# Single mutations in a minibinder against ubiquitin-conjugating enzyme E2 J2

The starting design is a 68-residue minibinder directed at ubiquitin-conjugating enzyme E2 J2 from Rhabditidae.

Target sequence: MAALLDLPPGVSIPPAGSASQAAVRRLQKDYTKLTQDPIDGIRALPNENNILEWHYCLKGSPDTPFAGGYYWGKVIFKENFPWSPPAITMITPNGRFATNVRLCLSISDYHPESWNPGWTVSAILIGLHSFMNENQPAAGSVSGSPQEQKNLASVSKEFNCRYREFRHFFPEFVKEWTGEVPTKNWVD

Starting design: MKFTEEELRQAIEIELEMPIDIFLFLMGNGIAAGADPEEIVRLAEELMKKKGKDTTPLNSLKEKYLNQ

This is the structural model for those sequences.
Amino acid sequence: MAALLDLPPGVSIPPAGSASQAAVRRLQKDYTKLTQDPIDGIRALPNENNILEWHYCLKGSPDTPFAGGYYWGKVIFKENFPWSPPAITMITPNGRFATNVRLCLSISDYHPESWNPGWTVSAILIGLHSFMNENQPAAGSVSGSPQEQKNLASVSKEFNCRYREFRHFFPEFVKEWTGEVPTKNWVD
Amino acid sequence: MKFTEEELRQAIEIELEMPIDIFLFLMGNGIAAGADPEEIVRLAEELMKKKGKDTTPLNSLKEKYLNQ
Repeated sequence: MAALLDLPPGVSIPPAGSASQAAVRRLQKDYTKLTQDPIDGIRALPNENNILEWHYCLKGSPDTPFAGGYYWGKVIFKENFPWSPPAITMITPNGRFATNVRLCLSISDYHPESWNPGWTVSAILIGLHSFMNENQPAAGSVSGSPQEQKNLASVSKEFNCRYREFRHFFPEFVKEWTGEVPTKNWVD
Repeated sequence: MKFTEEELRQAIEIELEMPIDIFLFLMGNGIAAGADPEEIVRLAEELMKKKGKDTTPLNSLKEKYLNQ
């Protein structure tokens, strides 16, 4: 995991599935920018075996029902990025978005007419984080109450750590939460 | 019209940092995705001149997509 975060710009990750060489190079550049200019409350990195598949973890914003929660999900880029928007999903139960389905966001492939090919990965992640705090319904959203959202925030760390995939992409969070999150329910 | 002029300018500016053959391929992908070929060529030429770059490679786009 640390080796991916330390990789120099321009590192090729073959095979990238159906990714074009151009999409790969743009995403490598965006990763470098993200690591050089970190976004508060947002972590993200590509899958080392598929640069089109990114994992993110959002820290719930203070003064919201998501405070104290950590929300894991995926951004799946298309082979012709940046000319098409990505698909975005959230894995962690959250009471705002249905899990493991494509989210209908202005920055996602649900609204290609709203896509700006000049948006970087950083801009996409900032937009996702901001949209989570809004009450505007969209396809893929759910009608969770603030209390349900608070309850889900309180168990989000335990949910995430249960899965080997989360522990693979975000070992720094697993280490930080040592002693806080039980390990007996971990799945592999 | 698939993309606005400002959206195209932002995208082209980012991609001009790529090697020229990758850049040209990216511009072709944008045209295939619905970007206006005349706007892509005009904006690419404008931005390349601003950066002091040789615009001759754009002739391949003009020939392929603008019949020039």

The binder rests on the target through its first two helices and neighbouring loops. Its Phe3, Leu8 and Ala11 gather around target Trp83, while Glu7 and Gln10 meet target Asn116. Binder Ile14, Met18 and Ile22 lie along the target helix running through Gln21 to Lys29, where binder Glu15 and Glu17 form salt bridges with Arg26 and Lys29, respectively.

All structures and outcomes here are computed, and none has been confirmed by experiment. Each mutant is compared with the parent sequence, the best design up to that point.

## Gly30Ala

Binder Gly30, in the second helix, only grazes target Trp83. With Gly30Ala, predicted affinity falls below that of the starting design. The mutant has no reliable pose, so crowding by the added methyl group is only a conjecture.

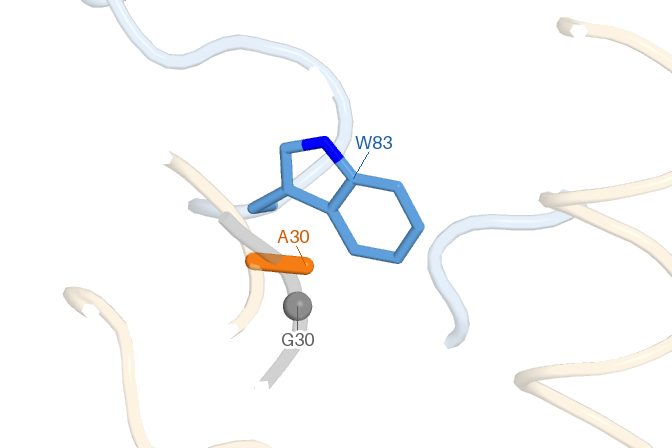
Gly30Ala beside target Trp83, with the old side chain in gray, the new one in orange and target residues in blue. The close-ups each come from a single predicted structure, whose polar contacts are dashed; the description keeps to bonds found in a majority of the models.

## Glu17Lys

In the first helix, binder Glu17 lies against target Lys29 and pairs with its charge. Glu17Lys is predicted to make the binder less sticky. No dependable pose emerges, but replacing an attraction with two neighbouring positive charges is a plausible cause.

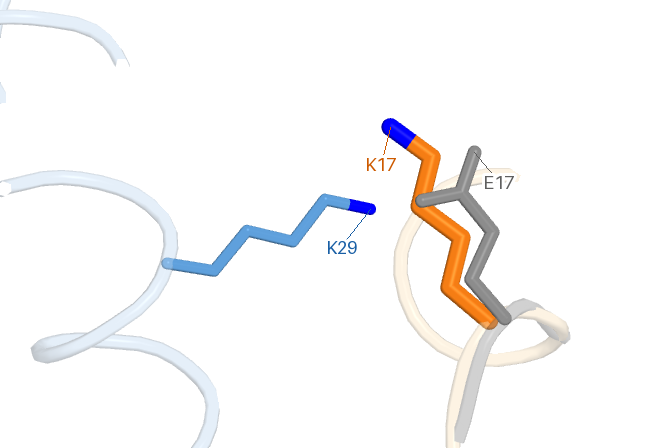
Glu17Lys laid onto the parent's pose, with target Lys29.

## Glu17Gln

Glu17Gln keeps the shape of the binder's partner for target Lys29 but removes its charge. The computed trend in binding is downward. The pose is again uncertain, suggesting that the starting design depends on this salt bridge. The parent sequence is unchanged.

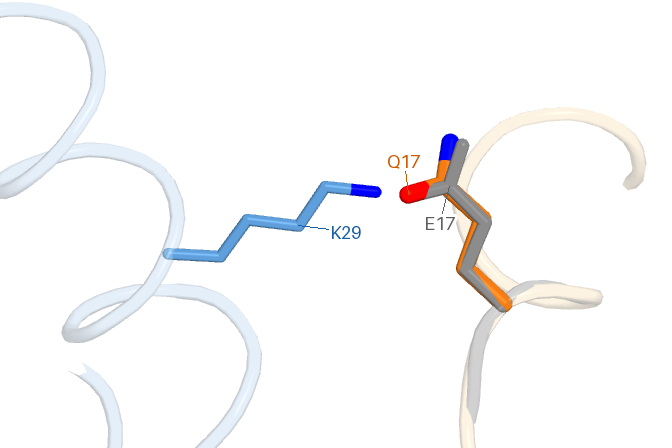
Glu17Gln laid onto the parent's pose, with target Lys29.

## Phe25Glu

Binder Phe25, in the second helix, makes only glancing contact with target Ser20 and Ala22. As a result of Phe25Glu, predicted affinity rises sharply, and this mutant becomes the parent sequence. Glu25 packs against target Ala22, and binder Asn29 gains a hydrogen bond to target Ser20. A slimmer, flexible side chain may let the helix settle where the ring did not.

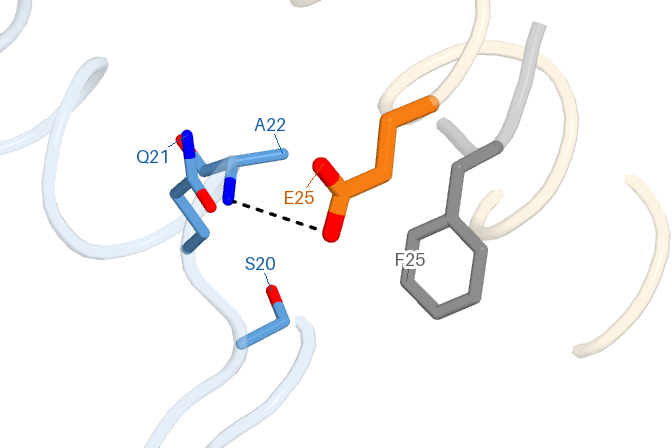
Phe25Glu with target Ser20, Gln21 and Ala22.

## Ala11Gly

Binder Ala11, in the first helix, nestles against target Trp83 and Pro117. If tested, Ala11Gly is expected to come out behind the parent sequence. Glycine merely brushes target Pro117 and Gly118. Losing the methyl group probably costs both packing and helix stability in this background.

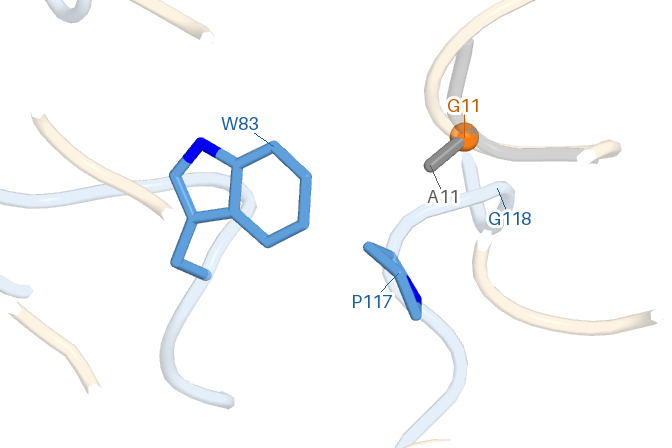
Ala11Gly with target Trp83, Pro117 and Gly118.

## Gly30Ala on the Phe25Glu background

Gly30Ala again adds a methyl group where the binder skims target Trp83. Predicted affinity is diminished relative to the parent sequence. Ala30 does pack against the tryptophan, and binder Met1 reaches target Pro85, but binder Leu8 loses its contact with Trp83. The methyl group may therefore disturb the existing fit around the ring.

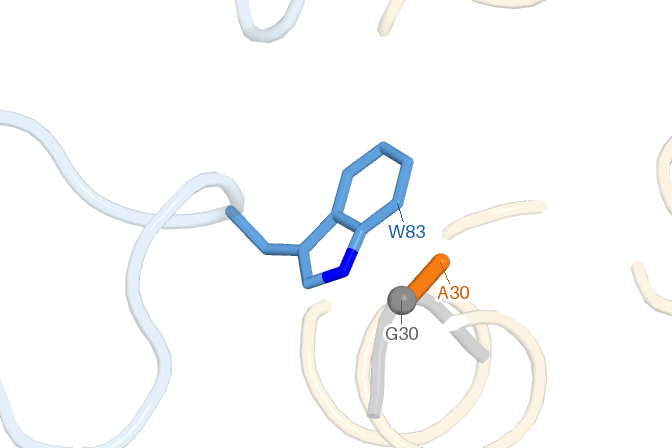
Gly30Ala beside target Trp83.

## Asn29Gln

Binder Asn29, in the second helix, hydrogen-bonds to target Ser20. Asn29Gln leaves the modelled binder less adherent. Glutamine loses that bond and only skims target Ala22, Asn80, Phe81 and Trp83. Packing also lapses between binder Glu15 and target Arg26, and between binder Met18 and target Arg25. The amide apparently needs asparagine's shorter reach.

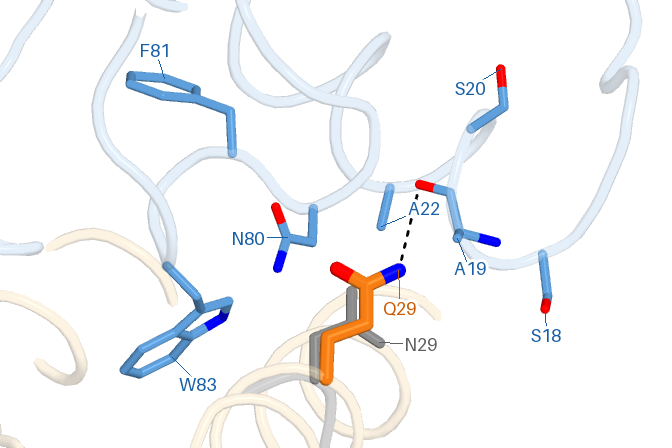
Asn29Gln with target Ser20 and its surroundings, including Ala22, Asn80 and Trp83.

## Glu25Lys

Glu25Lys reverses the charge of the binder residue resting on target Ala22. Predicted binding turns steeply downward. The mutant cannot be placed with confidence, although repulsion from the target helix bearing Arg25, Arg26 and Lys29 is a reasonable inference.

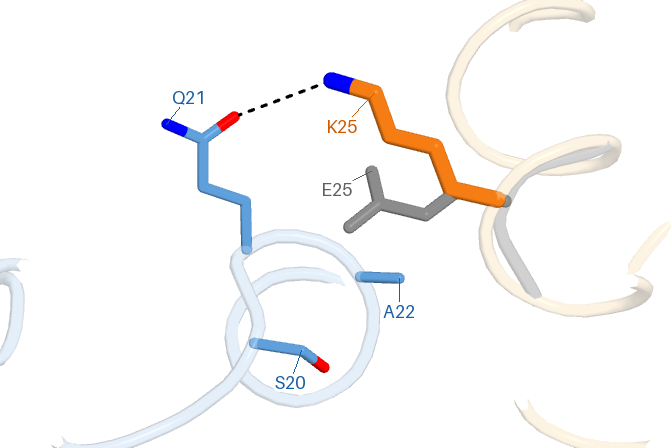
Glu25Lys with target Ser20, Gln21 and Ala22.

## Glu25Met

Glu25Met puts a neutral, flexible chain at the same contact with target Ala22. Computed affinity holds, and the parent sequence keeps Glu25. Methionine packs against target Gln21, a contact that binder Ile22 gives up. Negative charge thus seems dispensable here, and the position appears to suit an unbranched side chain that carries no positive charge.

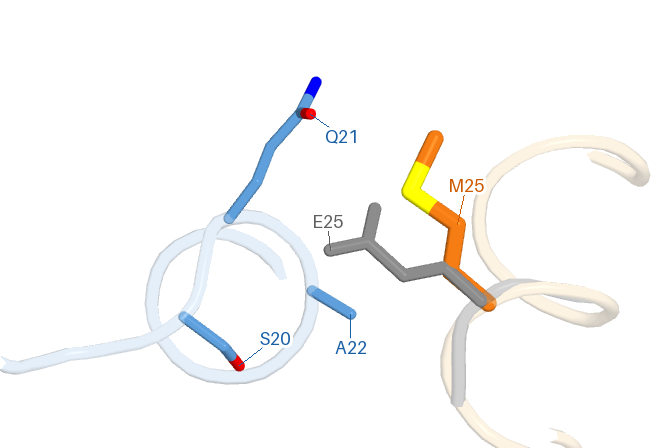
Glu25Met with target Ser20, Gln21 and Ala22.

## Glu17Phe

Glu17Phe replaces the binder's salt-bridge partner for target Lys29 with an aromatic ring. The mutant is expected to trail the parent sequence. Phe17 finds no stable contact, while binder Met18 leaves target Lys29 and binder Glu25 leaves target Ala22. Gains elsewhere, including a backbone hydrogen bond between binder Ile14 and target Lys29, apparently fail to make up for losing a polar partner at position 17.

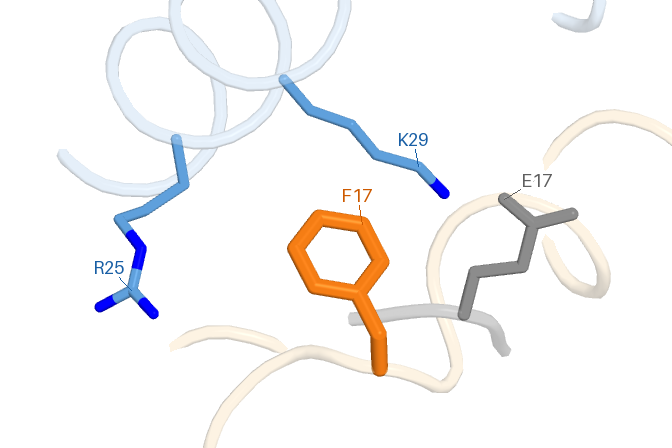
Glu17Phe with target Arg25 and Lys29.

## Asn29Val

Asn29Val exchanges the binder amide that bonds to target Ser20 for a branched hydrocarbon. Predicted affinity drops below the parent's. Valine packs against target Ala19, Asn80 and Trp83, but its side chain cannot hydrogen-bond, and binder Ile22 loses target Gln21. Together with the glutamine result, this suggests that the bond to Ser20 matters more than added packing.

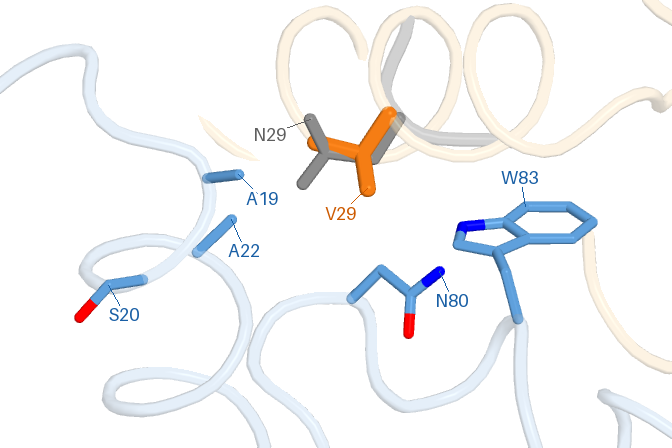
Asn29Val with target Ala19, Ser20, Ala22, Asn80 and Trp83.

## Leu26Ser

Binder Leu26, in the second helix, leans on target Ala22 and shares a backbone hydrogen bond with target Trp83. Leu26Ser is predicted to make the binder far stickier, and the mutant becomes the parent sequence, carrying Phe25Glu with it.

Serine retains the backbone bond and adds a second hydrogen bond to Trp83. Binder Glu25 now bonds to the backbone of target Gln21, and binder Pro19 meets target Arg25. Binder Glu15 shifts its packing from target Arg26 to Pro82, while binder Met18 releases target Lys29. The small hydroxyl-bearing side chain probably lets the helix seat more closely while adding a polar anchor.

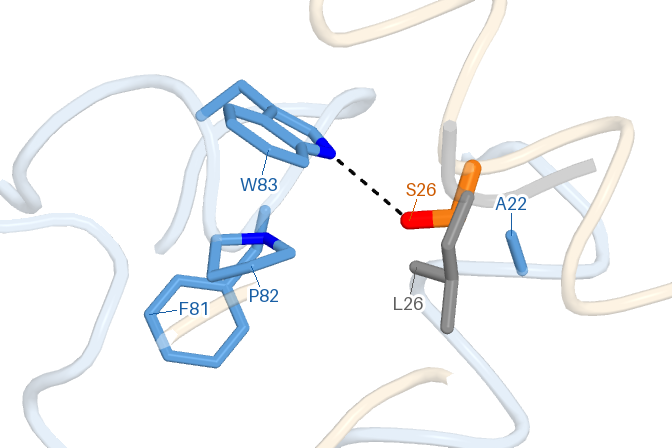
Leu26Ser with target Ala22, Phe81, Pro82 and Trp83.

## Met18Leu

Binder Met18, in the loop between the helices, lies across target Arg25 and Arg26. With Met18Leu, computed binding moves in neither direction, so methionine stays. Leucine keeps both contacts and reaches target Lys29, while binder Glu15 regains packing against target Arg26. Either hydrophobic residue seems able to cover the aliphatic stems of these basic side chains.

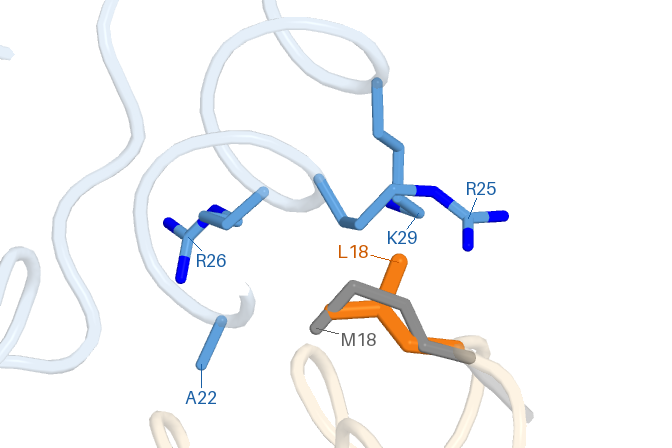
Met18Leu with target Ala22, Arg25, Arg26 and Lys29.

## Ala11Gly on the Phe25Glu/Leu26Ser background

Ala11Gly again removes the binder methyl group that touches target Trp83 and Pro117. This time predicted affinity holds, and the parent sequence keeps alanine. Glycine still only brushes target Pro117 and Gly118, but binder Met1 gains target Pro85 and Trp115, and binder Met18 regains target Lys29. These contacts, or the anchoring by Ser26, may absorb the earlier penalty.

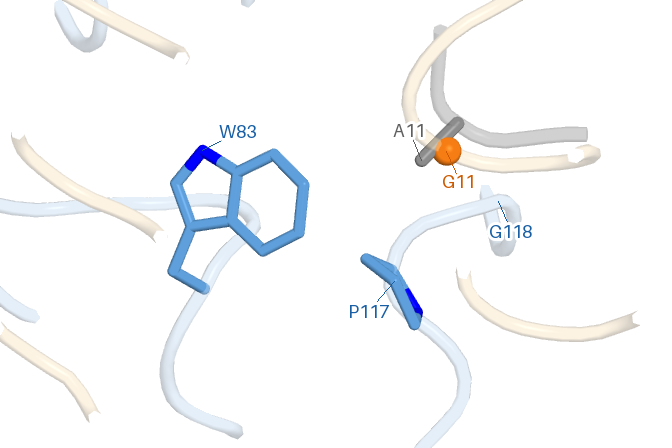
Ala11Gly with target Trp83, Pro117 and Gly118.

## Phe3Trp

Binder Phe3, in the N-terminal loop, rests against target Trp83 and Pro117. Phe3Trp is expected to finish level with the parent sequence and is not carried forward. Tryptophan preserves both contacts and adds a hydrogen bond to the backbone of target Trp115. The contacts do not explain why that bond brings no gain.

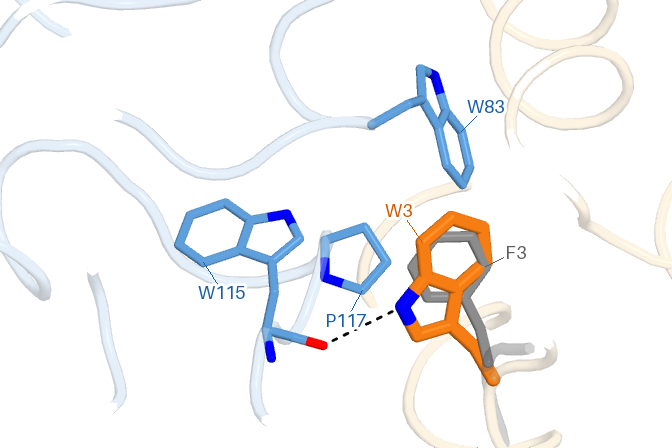
Phe3Trp with target Trp83, Trp115 and Pro117.

## Glu17Gln on the Phe25Glu/Leu26Ser background

Glu17Gln once more neutralises the binder's side of the salt bridge with target Lys29. Predicted affinity is retained, and the parent sequence stands. Glutamine packs against the lysine and hydrogen-bonds to it, and binder Met18 also touches it again. With the second helix better anchored, a neutral polar partner apparently suffices.

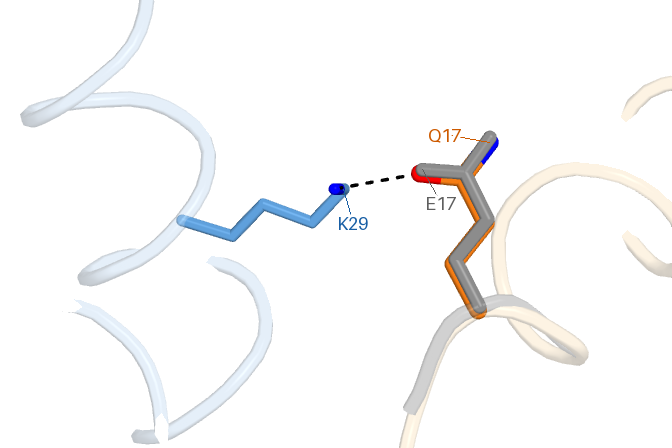
Glu17Gln with target Lys29.

## The final design and what the target favors

The best design is Phe25Glu/Leu26Ser, which has a confidently modelled interface and is predicted to bind far better than the starting design.

Final design: MKFTEEELRQAIEIELEMPIDIFLESMGNGIAAGADPEEIVRLAEELMKKKGKDTTPLNSLKEKYLNQ

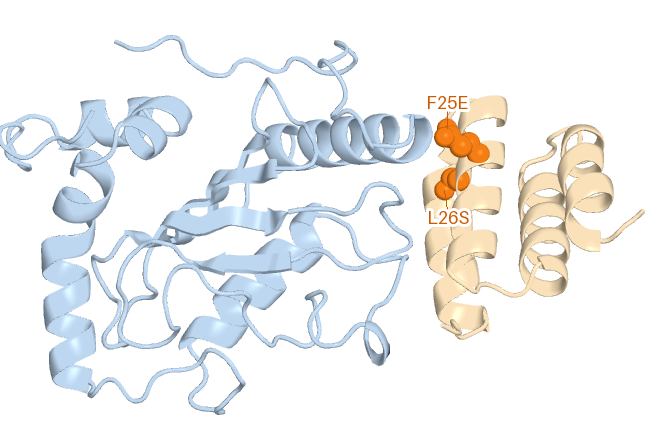
The final complex, with the target in pale blue, the binder in pale orange and the side chains changed by Phe25Glu/Leu26Ser as orange spheres.

The predictions favor a second helix that meets target Ser20, Gln21, Ala22 and Trp83 with compact or flexible side chains. Binder position 26 does best with a small hydrogen-bonding serine. Position 25 accepted glutamate or methionine when compared before Leu26Ser, whereas phenylalanine and lysine fare poorly. Position 29 favors asparagine, for its bond to target Ser20, over glutamine or valine, and position 30 is best left as glycine.

Around target Trp83 and Pro117, the models favor an aromatic residue at binder position 3, with alanine the safer choice at 11. Along the basic target helix, they favor methionine or leucine at binder position 18 and a polar partner for Lys29 at 17, most dependably glutamate. Glycine at 11 and glutamine at 17 are tolerated only in the background containing Ser26. The main features to avoid are positive charge facing that helix, aromatic rings at binder positions 17 and 25, and extra packing bought at the cost of an existing polar contact.